# Designing a minibinder against an ArsR family regulator

A phenylalanine on one of the target's helices sits at the middle of this binding site, with small residues and several positively charged side chains around it. The target is a putative ArsR family transcriptional regulator from Gordonia otitidis, possibly just one domain of it.

Target sequence: MKQAAEHERTGGKRSSAVTASVPSLEHRVSPDPALLGTATALFTMLSDPTRLHILWSLREEELDVGALTDAVGASRTAVSQHLAKLRFTGLVDTRREGRRIIYRLRDGHVGRVIAEALNHADHQMSGEPTHG

The starting binder has 63 residues: MSKLERDMKKRLEDMAKDDEPENREAIKDALKDFNKIVDDPAFSALEIFLKALEIFDRHEEKN

Co-folded model of the target and the binder:
Amino acid sequence: MKQAAEHERTGGKRSSAVTASVPSLEHRVSPDPALLGTATALFTMLSDPTRLHILWSLREEELDVGALTDAVGASRTAVSQHLAKLRFTGLVDTRREGRRIIYRLRDGHVGRVIAEALNHADHQMSGEPTHG
Amino acid sequence: MSKLERDMKKRLEDMAKDDEPENREAIKDALKDFNKIVDDPAFSALEIFLKALEIFDRHEEKN
């Protein structure tokens, strides 16, 4: 019998007492390979201009594929295929609204990474200081 | 199977049923290939992730 339920949150103060205010990453000599791999997967998904534009469009609103097609100026087929990849990799979530699928960012961390990348790119292209 | 791999599998299973209709064939193929490699100890979670993305790219041959 495999006891899958042993992995339960105790809700105990043991985890809280270890690092009440300190993130675990601040105390490591280097990130472990699994953390680096997960972060690399994110950047792999961000390395496409259309996917980047899709994610930017979702940062403050939820949209269906038609609205995203209009926003990024690509074919519906290309946009729906990018959205499938984004959903598979966990960067967007979906819900049904009648016959439409409504997309949203899973969390705000991705939106912040994209904003910093675009600010950096804007600085490189214009030579103007980014507005932080 | 890691949490990342379990979550990816769950998402593929859901998507095979309810993603945009034009993607469902590619998603079923991705799930099939994901299931072949998820048990292979030679592949890291990142390698499995990248392999699954390659499957989607192949099914976009006409776009």

All structures and binding changes here are computational predictions, not experimental observations. At the start, the binder's first and third helices meet the target's phenylalanine, Phe88. Each mutant carries one replacement and is compared with the working design, the best so far.

1. What does L12R do in the binder's first helix? Result: It is expected to reduce affinity greatly. Leu12 rests against target Phe88, whereas the arginine mutant cannot be placed reliably on the target. A charged side chain probably suits this hydrophobic contact poorly.

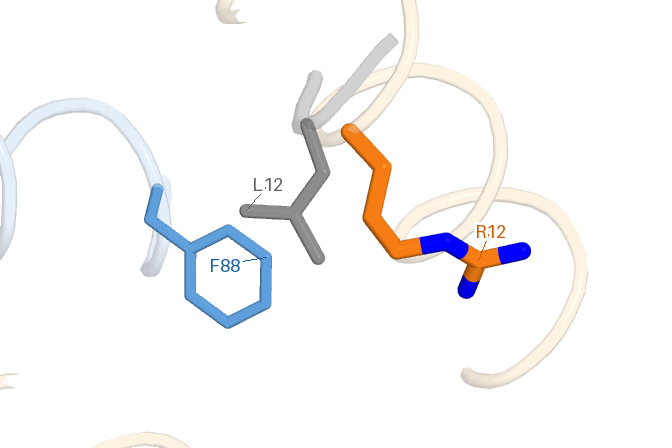
L12R beside target Phe88, with the old side chain gray, the new one orange and the target blue. Throughout, dashed lines are the polar contacts of just the one model drawn; only those that persist from model to model count as bonds in the text.

2. How does E22Y, in the second helix, fare? Result: The replacement is predicted to be very harmful. Glu22 forms a salt bridge with target Arg76 and a hydrogen bond with Ser80, while tyrosine only lies against Ala84. Binder Asp19 also loses its bridge to target Arg87, suggesting that the disturbance spreads.

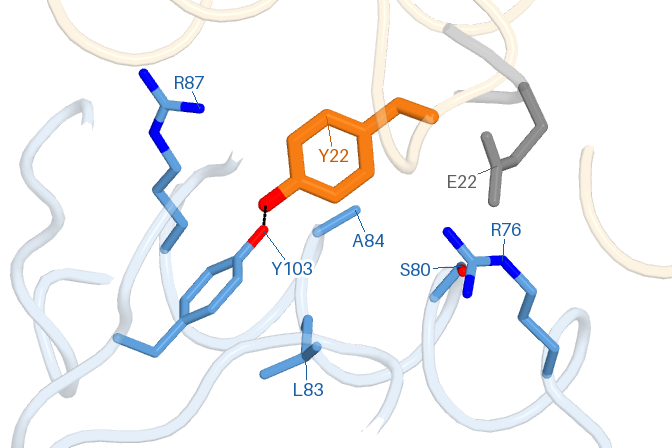
E22Y with target Arg76, Ser80, Leu83, Ala84, Arg87 and Tyr103.

3. Does adding a hydroxyl through F49Y, in the third helix, matter? Result: It is predicted to be harmless, with no clear gain. Phe49 touches target Ala41, Met45 and Thr89, and tyrosine keeps only Ala41. The contacts do not explain this tolerance, and Phe49 stays.

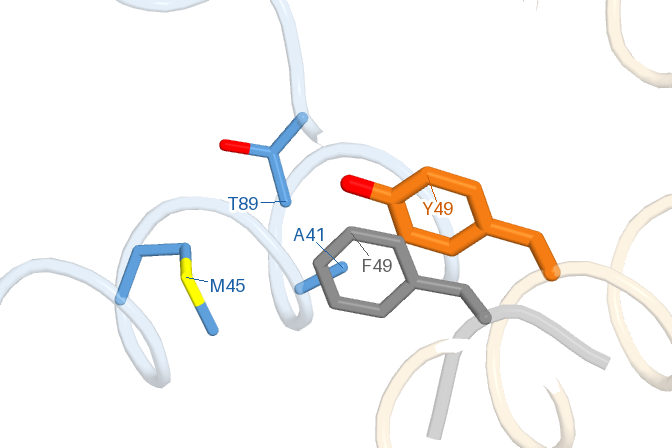
F49Y with target Ala41, Met45 and Thr89.

4. What follows from R11N in the first helix? Result: This mutant is expected to enhance affinity and becomes the working design. Asparagine keeps the arginine's hydrogen bonds to the backbone of target Arg87 and Phe88, and its packing against Phe88, though not Gly90. It also removes a positive charge near target Arg106, so relief of repulsion is a likely reason. Elsewhere, binder Asp18 moves its salt bridge from target Arg87 to Arg96, and binder Glu20 loses its bridge to Arg76.

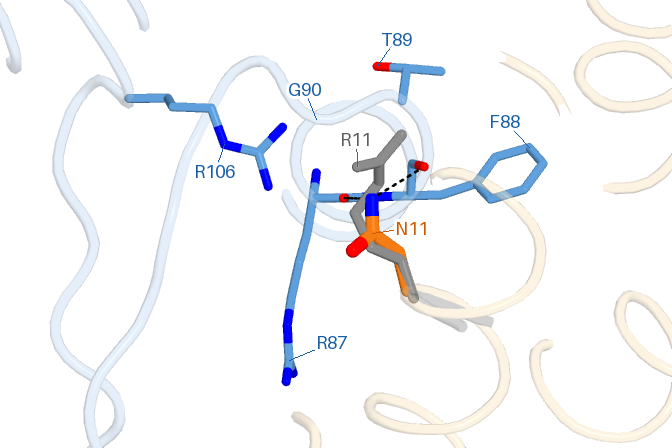
R11N with target Arg87, Phe88, Thr89, Gly90 and Arg106.

5. What about N63T, at the binder's C-terminus? Result: Predicted affinity is essentially unchanged. Asn63 merely grazes target Thr50, Ser75 and Ala78, and threonine makes no lasting contact. The replacement is not kept.

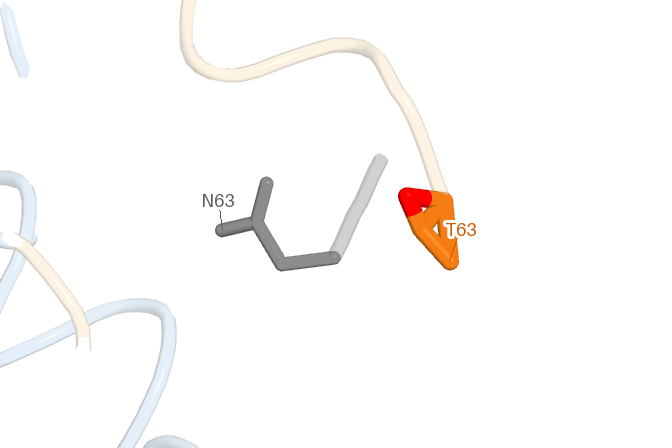
N63T, with the old binder laid onto the new pose and no target residue near enough to draw.

6. How does F49I compare in the third helix? Result: It is expected to reduce affinity. Phe49 now spans target Ala41, Thr44, Met45 and Thr89, but isoleucine reaches only Ala41. Since tyrosine also loses contacts yet is tolerated, the aromatic ring's size or shape may be what matters.

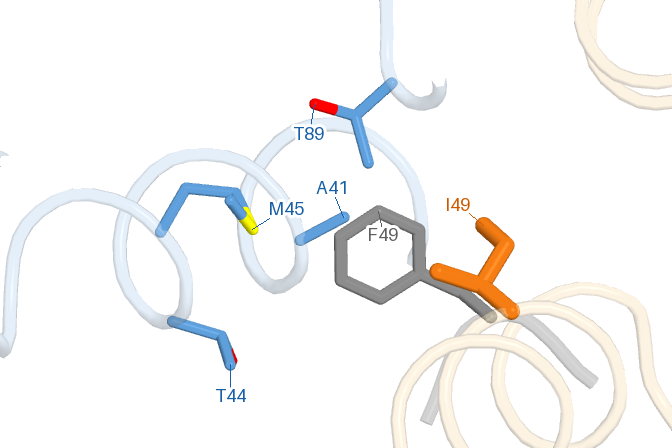
F49I with target Ala41, Thr44, Met45 and Thr89.

7. What is the effect of L4Y, early in the first helix? Result: The prediction is neutral, so Leu4 remains. Tyrosine settles against target Ala41, which leucine only brushes, and binder Asp18 and Glu20 return to their original salt bridges. These changes bring no evident net benefit.

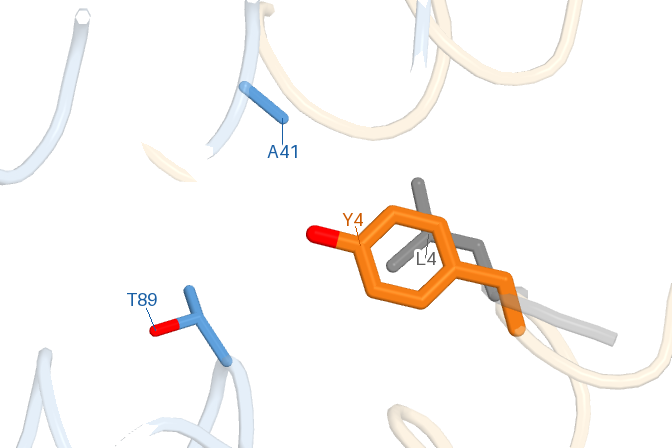
L4Y with target Ala41 and Thr89.

8. Does L46I alter the third helix's fit? Result: It is predicted to be harmless, but is not adopted. Leu46 covers target Gly37, Thr40 and Ala41, and isoleucine retains only Ala41. This edge of the site seems forgiving.

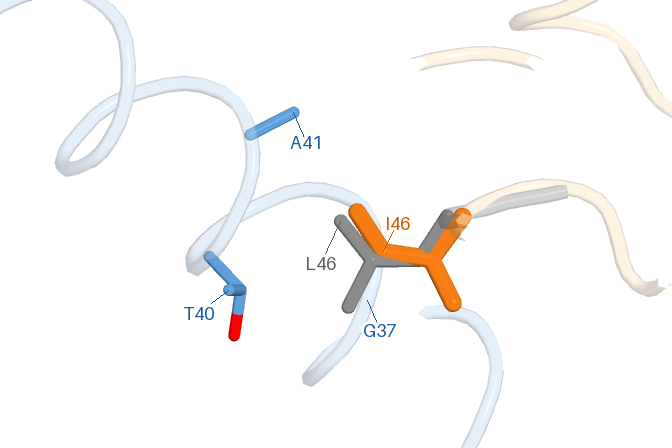
L46I with target Gly37, Thr40 and Ala41.

9. What happens with A52I, also in the third helix? Result: Affinity is expected to be enhanced, and the replacement joins R11N in the working design. Both side chains touch target Phe88, but the larger isoleucine plausibly fills the space beside the ring better. Binder Phe49 also gains contact with Phe88, and binder Phe56 with target Ala84.

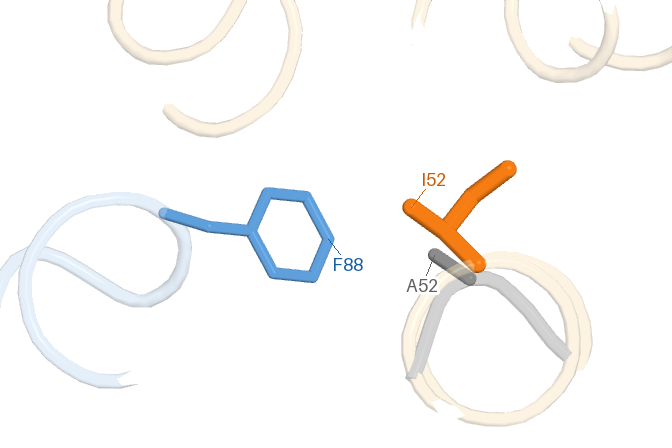
A52I beside target Phe88.

10. How does the C-terminal tail respond to E61D? Result: Little change in affinity is predicted. Glu61 hydrogen-bonds to target Ser75, touches Thr77 and makes a backbone hydrogen bond with Gln81, while aspartate holds none of these. They apparently contribute little, though Glu61 is retained.

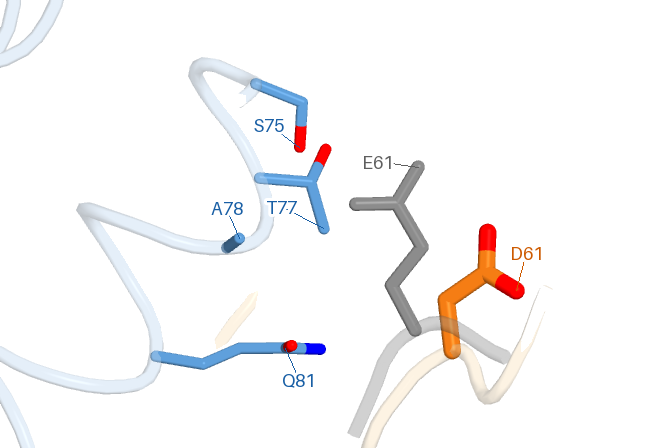
E61D with target Ser75, Thr77, Ala78 and Gln81.

11. What does E20S do in the loop after the first helix? Result: It is predicted to be harmful. Glu20 lies against target Val65 and Ser80 and hydrogen-bonds to Tyr103, whereas serine scarcely reaches Ser80. Losing both reach and negative charge beside a basic surface probably accounts for the cost.

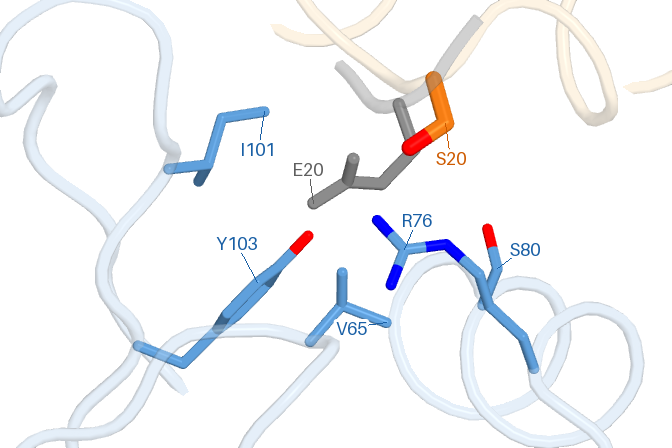
E20S with target Val65, Arg76, Ser80, Ile101 and Tyr103.

12. And D19Q, in the same loop? Result: This mutant is expected to reduce affinity. Asp19 pairs with target Arg87, but neutral glutamine finds no stable partner. Binder Asp18 picks up a bridge to Arg87, which apparently does not compensate.

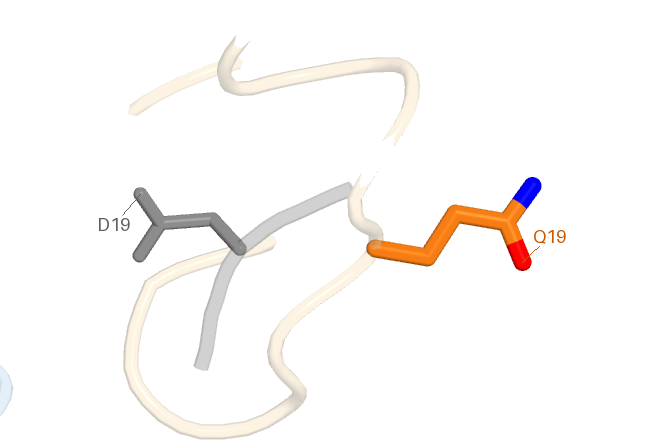
D19Q, with the old binder overlaid on the new pose and no target residue close enough to show.

13. What comes of L12V in the first helix? Result: The change is predicted to be harmless, and is not carried forward. Valine preserves leucine's contact with target Phe88, although binder Phe49 loses its own. Unlike arginine, it keeps the position nonpolar.

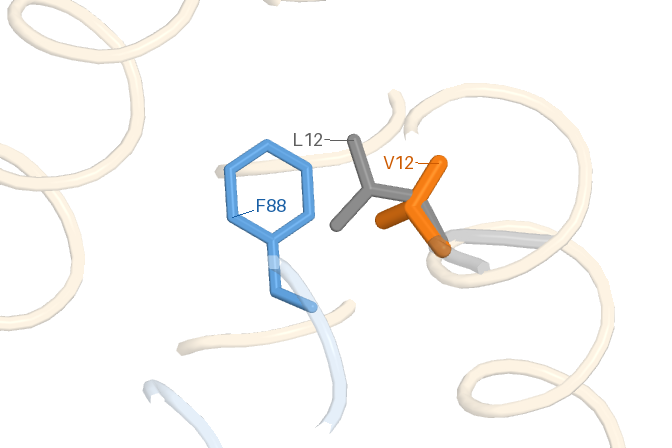
L12V beside target Phe88.

14. How does E60Y, just past the third helix, fare? Result: Reduced affinity is expected. Tyrosine still touches target Gln81 but cannot form the glutamate's salt bridge with Lys85. Binder Asn11 and Asp18 also lose hydrogen bonds with target Arg87, so the missing charge may be only part of the cause.

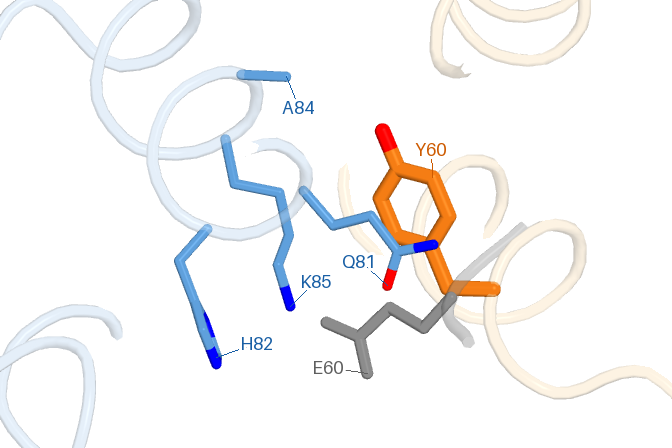
E60Y with target Gln81, His82, Ala84 and Lys85.

15. What does shortening a loop side chain through E20D do? Result: It is predicted to be neither helpful nor harmful, so Glu20 stays. Aspartate gives up target Val65 and Tyr103 but forms a salt bridge with Arg76 and a hydrogen bond with Ser80. Set beside the serine mutant, this suggests that charge matters more than length.

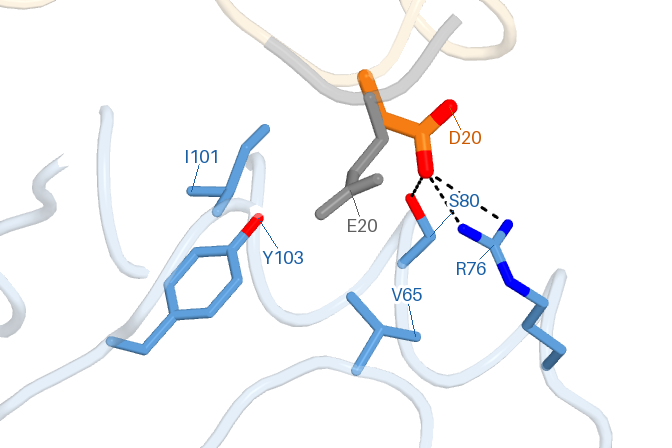
E20D with target Val65, Arg76, Ser80, Ile101 and Tyr103.

16. What is the effect of D18T in that loop? Result: A large reduction in affinity is expected. Asp18 has a backbone hydrogen bond with target Arg87 and a salt bridge with Arg96, while threonine only hydrogen-bonds to Arg87. Binder Glu20 also loses target Ser80 and Tyr103. The aspartate may both supply charge and help position the loop.

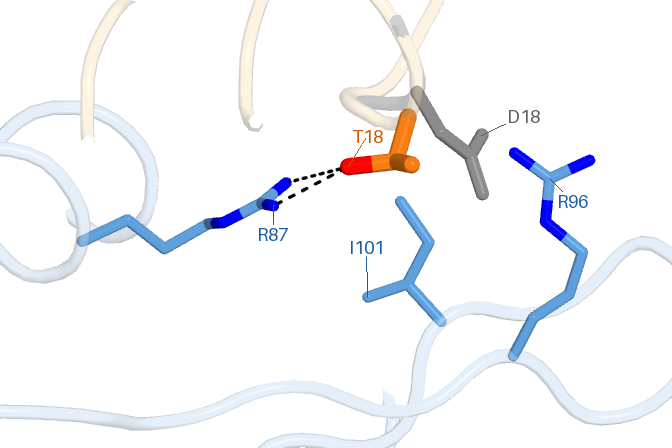
D18T with target Arg87, Arg96 and Ile101.

17. How does L12I compare in the first helix? Result: No real change in affinity is predicted, and Leu12 is kept. Isoleucine likewise rests against target Phe88. Binder Leu53 gains contact with target Phe88 and Thr89, while binder Glu22, Leu46 and Phe49 each give up some contact.

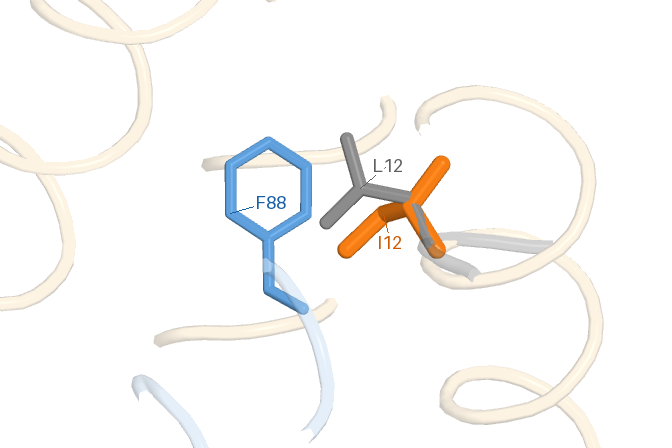
L12I beside target Phe88.

The best design overall carries R11N and A52I. It is predicted to bind much better than the start, with a confidently modelled interface.

Final sequence: MSKLERDMKKNLEDMAKDDEPENREAIKDALKDFNKIVDDPAFSALEIFLKILEIFDRHEEKN

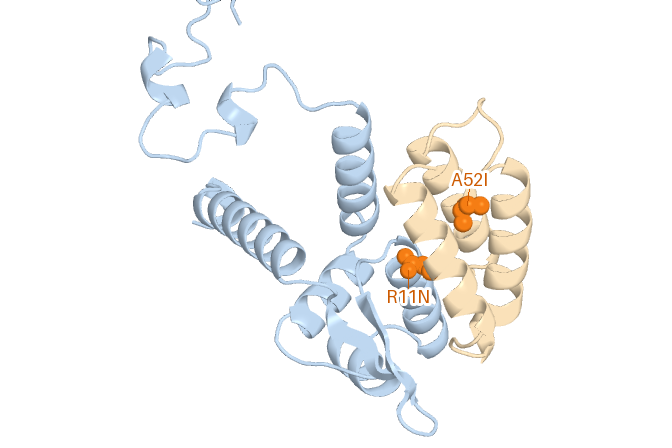
The final complex, with the target pale blue, the binder pale orange and the side chains that differ from the start as orange spheres.

The predictions favor a hydrophobic enclosure for target Phe88, built from binder Met8, Leu12, Met15, Phe49, Ile52 and Phe56. Position 12 accepts leucine, valine or isoleucine, position 49 prefers an aromatic ring, and position 52 does better with isoleucine than alanine. At position 11, they favor a neutral side chain that can hydrogen-bond to the target backbone.

Around this core, they favor acidic side chains: binder Asp18 and Asp19 facing target Arg96 and Arg87, glutamate or aspartate at 20 and glutamate at 22 near target Ser80, and binder Glu60 facing target Lys85. Positions 4, 46, 61 and 63 look tolerant of the replacements tried. The things to avoid are arginine at 11 or 12, isoleucine at 49, and the loss of negative charge at 18, 19, 20, 22 or 60.